Mutating an antibody Fv against the pyrin domain of zebrafish caspase a

The target was the pyrin domain of caspase a from Danio rerio: HLQDALSNIGADNLRRFQSRLGDRKQEPRVRKSTIEKLKDEIDLVDLLVNTFTSDAVSVTVDILRGIKCNAVAE

The starting binder was this antibody Fv: VH: EVQLVQSGAEVKKPGSSVKVSCKASGYTSRIEIISWVRQAPGQGLEWMGEILIKTGGAYYAQKFQGRVTITADESTSTAYMELSSLRSEDTAVYYCARDNLSLGAFDYWGQGTLVTVSS VL: NFMLTQPHSVSESPGKTVTISCTRSSGSIGEDGVQWYQQRPGSAPTTVIYRNSNRPSGVPDRFSGSIDSSSNSASLTISGLKTEDEADYYCQSEDRSLDGEVFGGGTKLTVL

A model of the two together, with the target as the first chain:
Amino acid sequence: HLQDALSNIGADNLRRFQSRLGDRKQEPRVRKSTIEKLKDEIDLVDLLVNTFTSDAVSVTVDILRGIKCNAVAE
Amino acid sequence: EVQLVQSGAEVKKPGSSVKVSCKASGYTSRIEIISWVRQAPGQGLEWMGEILIKTGGAYYAQKFQGRVTITADESTSTAYMELSSLRSEDTAVYYCARDNLSLGAFDYWGQGTLVTVSS
Amino acid sequence: NFMLTQPHSVSESPGKTVTISCTRSSGSIGEDGVQWYQQRPGSAPTTVIYRNSNRPSGVPDRFSGSIDSSSNSASLTISGLKTEDEADYYCQSEDRSLDGEVFGGGTKLTVL
């Protein structure tokens, strides 16, 4: 479901998502260097799940709302 | 459950290179970040760099840029650290450590590999 | 970038309380998270505190971490000292300007 959501926002919004993810100040934080090493949205989902654990969905939704991509939620 | 097992101790001459391995076993995530940290005799801990095992993307501490190469083999869950142009001050125990992304801390460490650089 | 400065050694008697300091040279202590590692002789480090004040599972609650923004320092406090607490202790934080990790110089704790 996270993968489907992130696949459906388009390349420009995915770039905006990644930028906002790296700018978050709330722990746990994700390094921009780690984000830059990701190959695809599958890796991005794995990063979100591994970093945020049970909060992965809520963090993803928060970022999507912050970039005004409200059509996608899960 | 997670174990990091490193290759054995090495004795090297100045100017040569050393390559240390670090095999992760037990439960591993699809996103694994392994850091390399060294400790000279009687000294503190010094971070050298890290690697994302899945992609092979590495990032190095500024001090070691140009001398360190960190690589990975995803199929064996093994990270490697190679340090070139060795000097006597590179004598140290070299550790690998897993970066636990949710904790923001190194939660598992290898047993350490002593590298001795002498003539 | 910044440095983390620790006292070289501290000592205290069993049953007492010790505090080990970790002072950051520039930027605000604690904003990038401060970790504390215990290293017994001949062993790899283990985590005793992460993200300023949190204990991993299995670490006794007599270990605590705190931040003092006025002195720009972090502290590891160990109460009810036991002889097995004798070890080297390192603070660590991320340098986000370099996307790297910084360790303090380490503190040898002696339990007398």
């Amino acid at each position: 479901h996270l993968q489907d959501a992130l696949s459906n926002i388009g390349a420009d919004n995915l770039r905006r998502f990644q930028s906002r993810l790296g700018d978050r100040k709330q722990e746990p934080r994700v390094r921009k260097s780690t984000i830059e090493k990701l190959k695809d949205e599958i890796d991005l989902v794995d990063l979100l799940v591994n970093t945020f654990t049970s909060d992965a969905v809520s963090v993803t939704v928060d970022i999507l709302r912050g970039i005004k991509c409200n059509a996608v939620a899960e | 459950e997670v174990q990091l097992v490193q290759s054995g101790a090495e004795v090297k001459k100045p100017g040569s290179s050393v390559k240390v391995s670090c095999k992760a076993s037990g439960y591993t995530s699809r996103i694994e970040i392994i850091s390399w940290v060294r400790q000279a005799p009687g000294q503190g801990l010094e971070w050298m760099g890290e690697i994302l095992i899945k992609t092979g993307g590495a990032y190095y501490a500024q001090k070691f840029q140009g001398r360190v190469t960190i690589t990975a083999d995803e199929s064996t869950s093994t990270a490697y650290m190679e340090l070139s142009s060795l000097r006597s001050e590179d004598t140290a125990v070299y550790y690998c450590a897993r970066d636990n992304l949710s904790l923001g801390a190194f939660d598992y460490w290898g047993q350490g590999t002593l590298v001795t650089v002498s003539s | 970038n910044f440095m983390l400065t620790q006292p070289h050694s501290v000592s205290e008697s069993p049953g007492k309380t010790v505090t080990i300091s970790c002072t950051r040279s520039s930027g605000s202590i604690g904003e990038d998270g401060v970790q504390w590692y215990q290293q017994r002789p001949g062993s790899a480090p283990t985590t005793v505190i992460y993200r300023n004040s949190n204990r991993p599972s299995g670490v006794p609650d007599r270990f605590s971490g705190s931040i003092d923004s006025s002195s720009n320092s972090a502290s590891l406090t160990i109460s009810g000292l036991k002889t097995e607490d004798e070890a080297d202790y390192y603070c660590q934080s991320e340098d986000r300007s370099l996307d790297g990790e910084v360790f303090g110089g380490g503190t040898k704790l002696t339990v007398l």

Residues are numbered sequentially along each chain, not by an antibody scheme, and binder residues are marked heavy or light. Every structure and binding outcome described here was computed, not measured.

The site was largely helical and rich in charge. Target Arg31 formed salt bridges with heavy Glu50, light Glu94 and light Glu101, while target Arg29 paired with light Asp32. Target Asp43 and Asp46 were met by heavy Lys54 and Arg30, respectively. CDR-H2 lay against target Lys37, CDR-H1 against target Leu47 and Asn50, and CDR-H3 against target Thr51. Each mutant was made from the best design so far, called the parent, and compared with it.

1. With heavy Tyr59→Ala, heavy Ser102→Gln and light Glu31→Tyr installed, the Fv was predicted to be an equivalent binder. Heavy Gln102 rested on target Thr51 as the serine had, and heavy position 59 still only grazed target Lys37. In CDR-L1, light Tyr31 added a hydrogen bond to target Lys25, but neighbouring light Asp32 lost its salt bridge. Gains and losses may have cancelled, and the parent was kept.

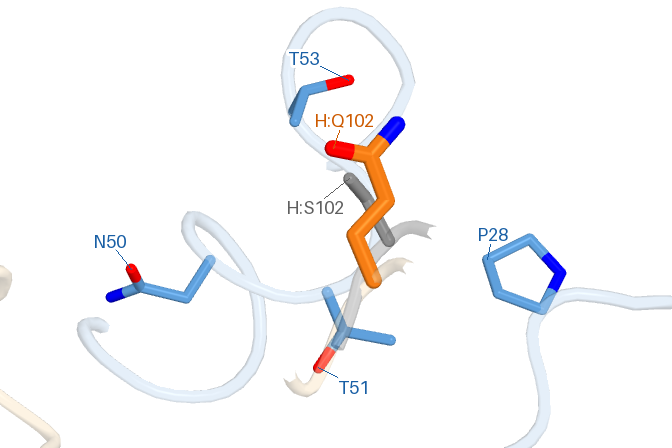
Heavy Ser102→Gln, with the old side chain in gray, the new one in orange, and target Pro28, Asn50, Thr51 and Thr53 in blue. These views use one predicted model apiece and draw its polar contacts as dashes; the text goes by what most predictions agree on, which may be fewer bonds.

2. For heavy Ser102→Leu, predicted affinity fell below the parent's. The serine in CDR-H3 had sat against target Thr51, where a branched, nonpolar side chain may have fitted poorly. The mutant could not be placed reliably on the target, so no contacts confirmed this.

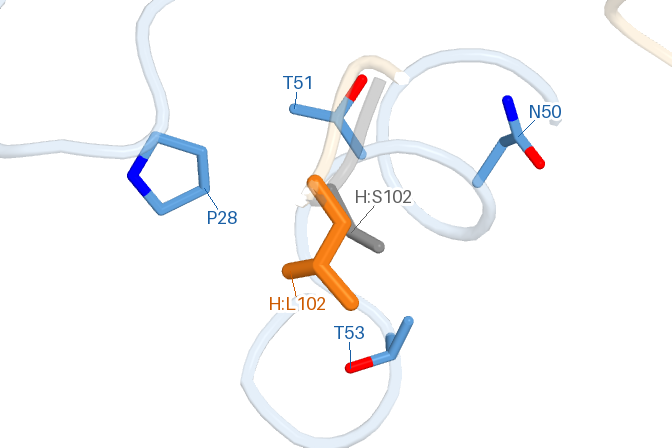
Heavy Ser102→Leu, with target Pro28, Asn50, Thr51 and Thr53.

3. With heavy Gly57→Gln and Ala58→Trp in place, the modelled Fv engaged the target far less well than the parent did. Both small CDR-H2 residues had only brushed target Lys37. Added bulk, or the loss of glycine's backbone freedom, might have distorted the loop, but no trustworthy pose emerged to show it.

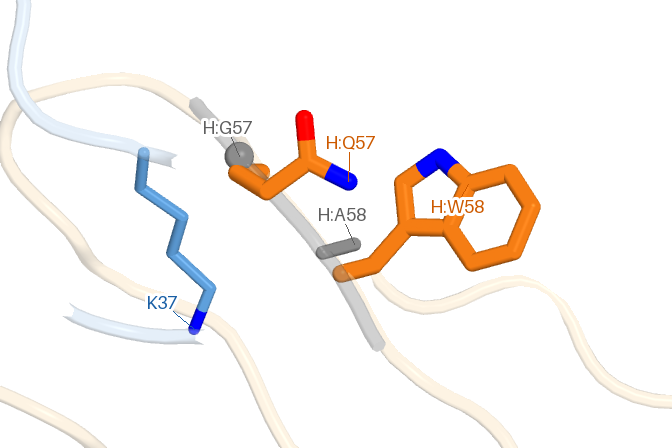
Heavy Gly57→Gln and Ala58→Trp, with target Lys37.

4. In a word, the prediction for heavy Leu101→Tyr was worse. This CDR-H3 leucine had leaned on target Thr51, and a longer, rigid aromatic side chain may not have suited the space. The mutant's binding mode was too uncertain to interpret, and the starting design remained the parent.

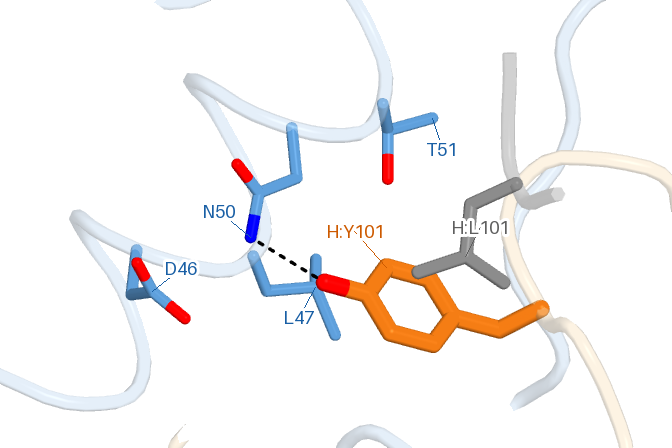
Heavy Leu101→Tyr, with target Asp46, Leu47, Asn50 and Thr51.

5. After heavy Ile33→Glu and light Gly100→Asp, computed binding held steady. In CDR-H1, heavy Glu33 turned a marginal contact with target Thr34 into a hydrogen bond and formed salt bridges with target Arg31 and Lys37. Light Asp100 in CDR-L3 found no lasting partner, and heavy Leu101 came off target Thr51. Burying a charge means stripping away its water, which may be why the new bridges brought no net gain. Neither mutation was kept.

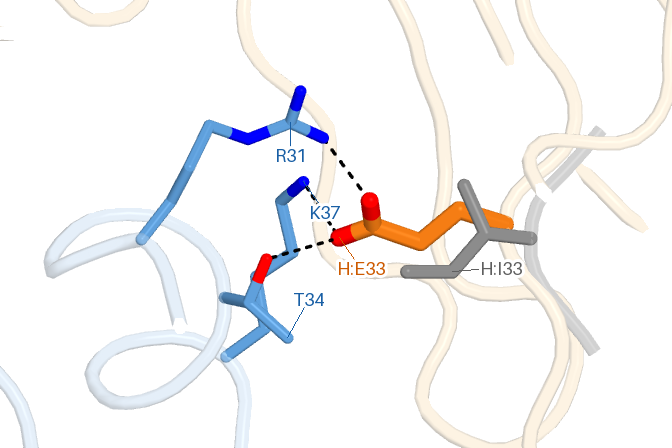
Heavy Ile33→Glu, with target Arg31, Thr34 and Lys37.

6. The mutant combining heavy Ile31→Phe, heavy Ser102→Ala and light Gly100→Glu appeared, in the prediction, to bind far more strongly than the parent. Heavy Ile31 in CDR-H1 had packed against target Asp46 and Leu47, and the phenylalanine covered these along with target Leu38 and Asn50. Heavy Ala102 touched the target more lightly than the serine had, and light Glu100 only skimmed target Arg31. The broad ring on a partly hydrophobic patch was a plausible cause, although it was not tested alone. All three mutations were carried forward.

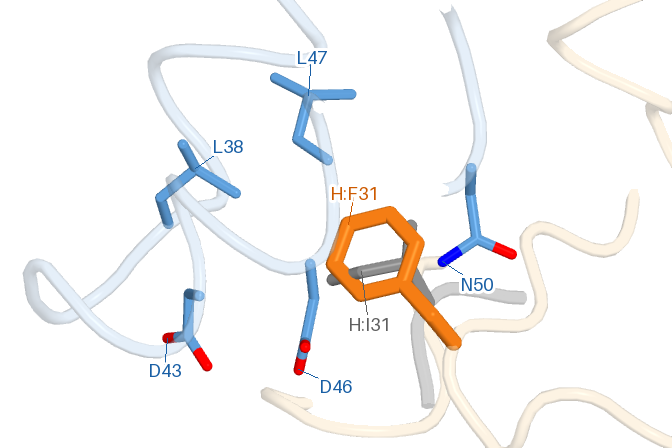
Heavy Ile31→Phe, with target Leu38, Asp43, Asp46, Leu47 and Asn50.

7. With heavy Phe31→Ile, Leu101→Ile and Ala102→Arg installed, the Fv was predicted to be a much inferior binder. Heavy Ile31 did not reach target Leu38, and heavy Ile101 lost the leucine's close fit against target Asn50 and Thr51. Heavy Arg102 did contact both of those, but light-chain salt bridges to target Glu27 and Arg29 disappeared. Looser hydrophobic packing may have contributed, though no one mutation could be blamed.

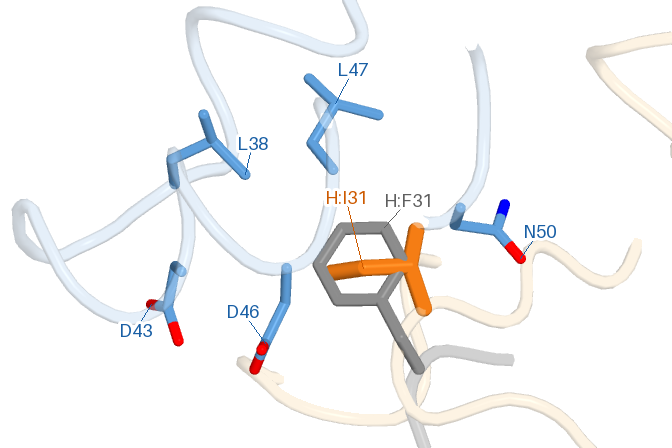
Heavy Phe31→Ile, with target Leu38, Asp43, Asp46, Leu47 and Asn50.

8. For heavy Phe31→Arg, expected affinity was lower than the parent's. The arginine formed a salt bridge with target Asp46 but gave up the ring's contacts with target Leu38, Leu47 and Asn50. As a single mutation, it suggested that covering this patch was worth more than pairing with the acid beside it.

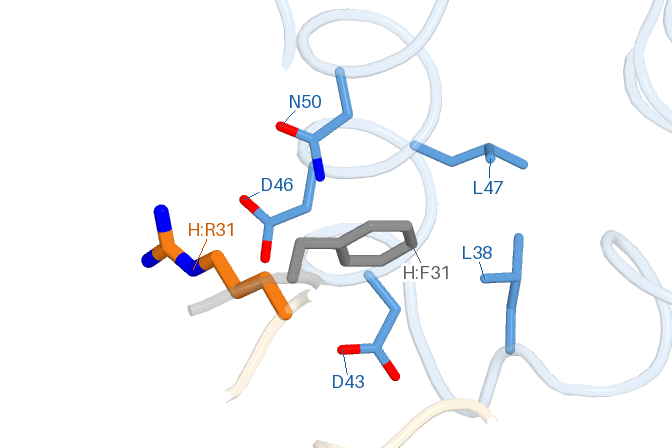
Heavy Phe31→Arg, with target Leu38, Asp43, Asp46, Leu47 and Asn50.

9. With heavy Gly56→Ser and light Gly33→Ser in place, the target was predicted to be engaged slightly better. Heavy position 56 in CDR-H2 made no stable contact before or after, and light position 33 in CDR-L1 stayed at the fringe of target Glu27. Light Asp32 even lost its bridge to target Arg29, so the contacts did not explain the small gain. Both serines joined the parent.

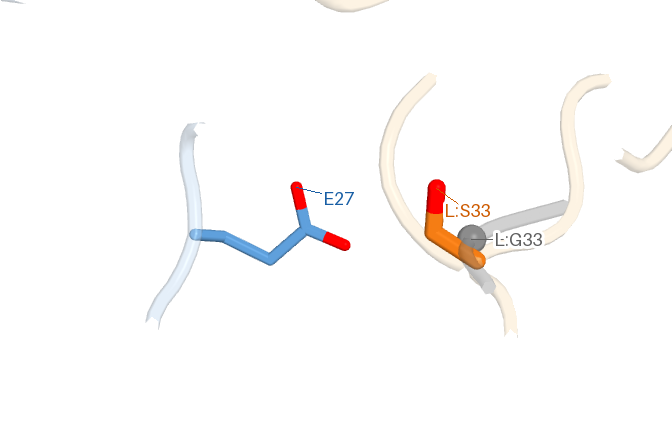
Light Gly33→Ser, with target Glu27.

10. The computed verdict on heavy Glu50→Asp was, in a word, better. This CDR-H2 acid bridged target Arg31 and Lys37 in both forms, though the aspartate no longer packed against the lysine. Being one methylene shorter, it may have held the same charge pairs with less flexibility to lose on binding. The mutant became the parent.

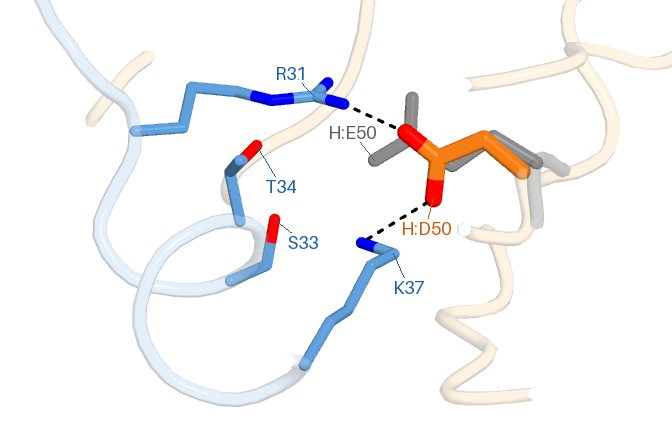
Heavy Glu50→Asp, with target Arg31, Ser33, Thr34 and Lys37.

11. After heavy Phe31→Leu, heavy Thr55→Met and light Glu94→Trp, modelled binding deteriorated sharply. Heavy Leu31 retained target Asp46 and Leu47 but not Leu38 or Asn50. In CDR-H2, heavy Met55 lacked the threonine's hydrogen bond to the backbone of target Lys37. In CDR-L3, light Trp94 spread over target Arg29, Val30 and Arg31 but could not replace the glutamate's salt bridge. The new packing apparently failed to offset these combined losses.

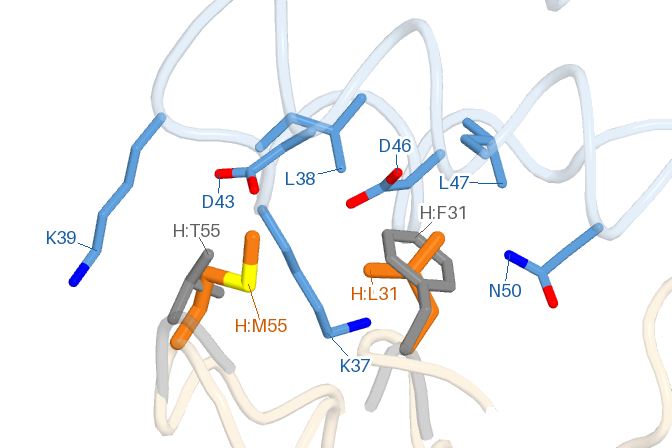
Heavy Phe31→Leu and Thr55→Met, with target Lys37, Leu38, Lys39, Asp43, Asp46, Leu47 and Asn50.

12. The mutant with heavy Phe31→Ser and light Glu94→Tyr seemed, as modelled, to bind less strongly than the parent. Heavy Ser31 scarcely reached the patch that the ring had covered. Light Tyr94 still lay against target Arg31, but that arginine lost its bridges to both light position 94 and heavy Asp50. Either mutation could have accounted for the decline.

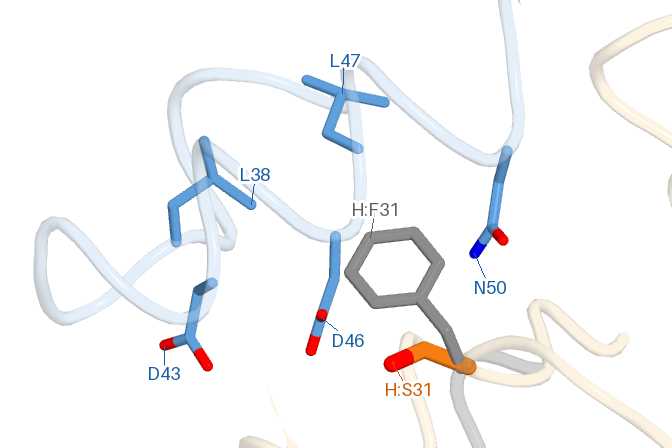
Heavy Phe31→Ser, with target Leu38, Asp43, Asp46, Leu47 and Asn50.

13. With heavy Ser29→Leu and Ile33→Gln installed, the Fv was expected to be an inferior binder. Heavy Leu29 lost the serine's hydrogen bond to target Asn50, while heavy Gln33 gained hydrogen bonds to target Thr34 and Lys37. Heavy Phe31 also slipped off target Leu38, and light Glu94 lost its bridge to target Arg31. Changing CDR-H1 on both sides of the ring may have disturbed its seating.

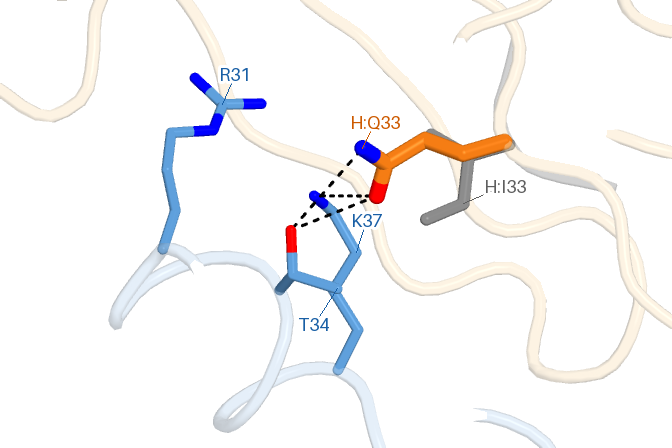
Heavy Ile33→Gln, with target Arg31, Thr34 and Lys37.

14. For heavy Leu52→Glu, heavy Ala102→Gln and light Arg96→Ile, predicted affinity was greatly diminished. Heavy Glu52 in CDR-H2 lay along target Lys37 as the leucine had, without forming a salt bridge. Heavy Gln102 met target Thr53 but lost the alanine's backbone hydrogen bond with target Asn50. In CDR-L3, light Ile96 removed a positive charge near target Arg29, along with most of the packing there. Matching charges more neatly was evidently not enough in this combination.

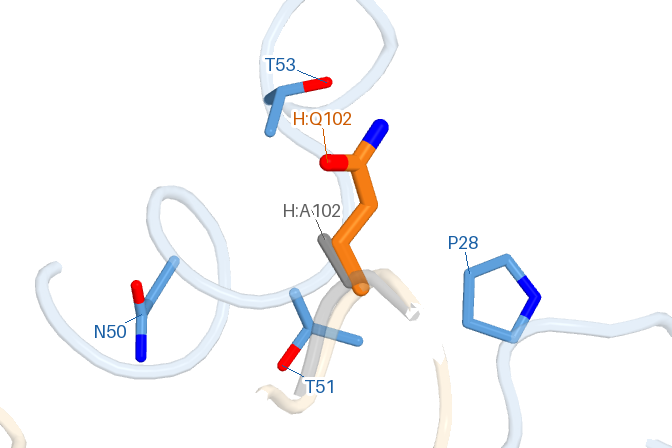
Heavy Ala102→Gln, with target Pro28, Asn50, Thr51 and Thr53.

15. After light Asp32→Gln, computed binding stayed about level with the parent's. The CDR-L1 salt bridge to target Arg29, present again in this parent, gave way to a glancing contact. That bridge therefore seemed to contribute little, and the parent was retained.

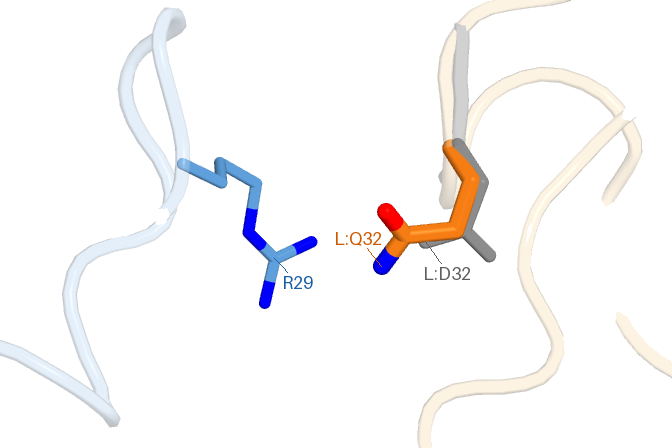
Light Asp32→Gln, with target Arg29.

The best design overall was mutant 10, which carried heavy Ile31→Phe, Glu50→Asp, Gly56→Ser and Ser102→Ala together with light Gly33→Ser and Gly100→Glu. It was predicted to bind far better than the starting Fv, and its interface was modelled with confidence.

Its sequence was: VH: EVQLVQSGAEVKKPGSSVKVSCKASGYTSRFEIISWVRQAPGQGLEWMGDILIKTSGAYYAQKFQGRVTITADESTSTAYMELSSLRSEDTAVYYCARDNLALGAFDYWGQGTLVTVSS VL: NFMLTQPHSVSESPGKTVTISCTRSSGSIGEDSVQWYQQRPGSAPTTVIYRNSNRPSGVPDRFSGSIDSSSNSASLTISGLKTEDEADYYCQSEDRSLDEEVFGGGTKLTVL

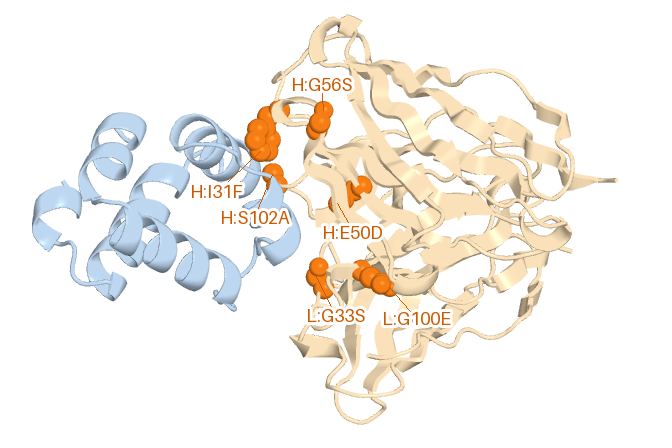
The final complex, with the target in pale blue, the binder in pale orange and the side chains that differ from the start as orange spheres.

Against this target, the predictions favored phenylalanine at heavy position 31, spread over target Leu38, Asp46, Leu47 and Asn50. Every mutant that replaced it fared worse, though only arginine was tried alone. They also favored acids around target Arg31, at heavy position 50 and light positions 94 and 101, with aspartate preferred to glutamate at the heavy position. In the best model, heavy Leu52 and Thr55 held target Lys37, heavy Lys54 paired with target Asp43 and Asp46, and heavy Ser29, Leu101 and Ala102 gathered around target Asn50.

The predictions argued against tyrosine at heavy position 101, leucine at heavy position 102, and enlarging heavy positions 57 and 58 together. Extra polar contacts from heavy position 33 brought no gain in the combinations tried, and the light Asp32 salt bridge looked dispensable. Above all, they disfavored new contacts that came at the expense of the aromatic packing or the acidic cluster.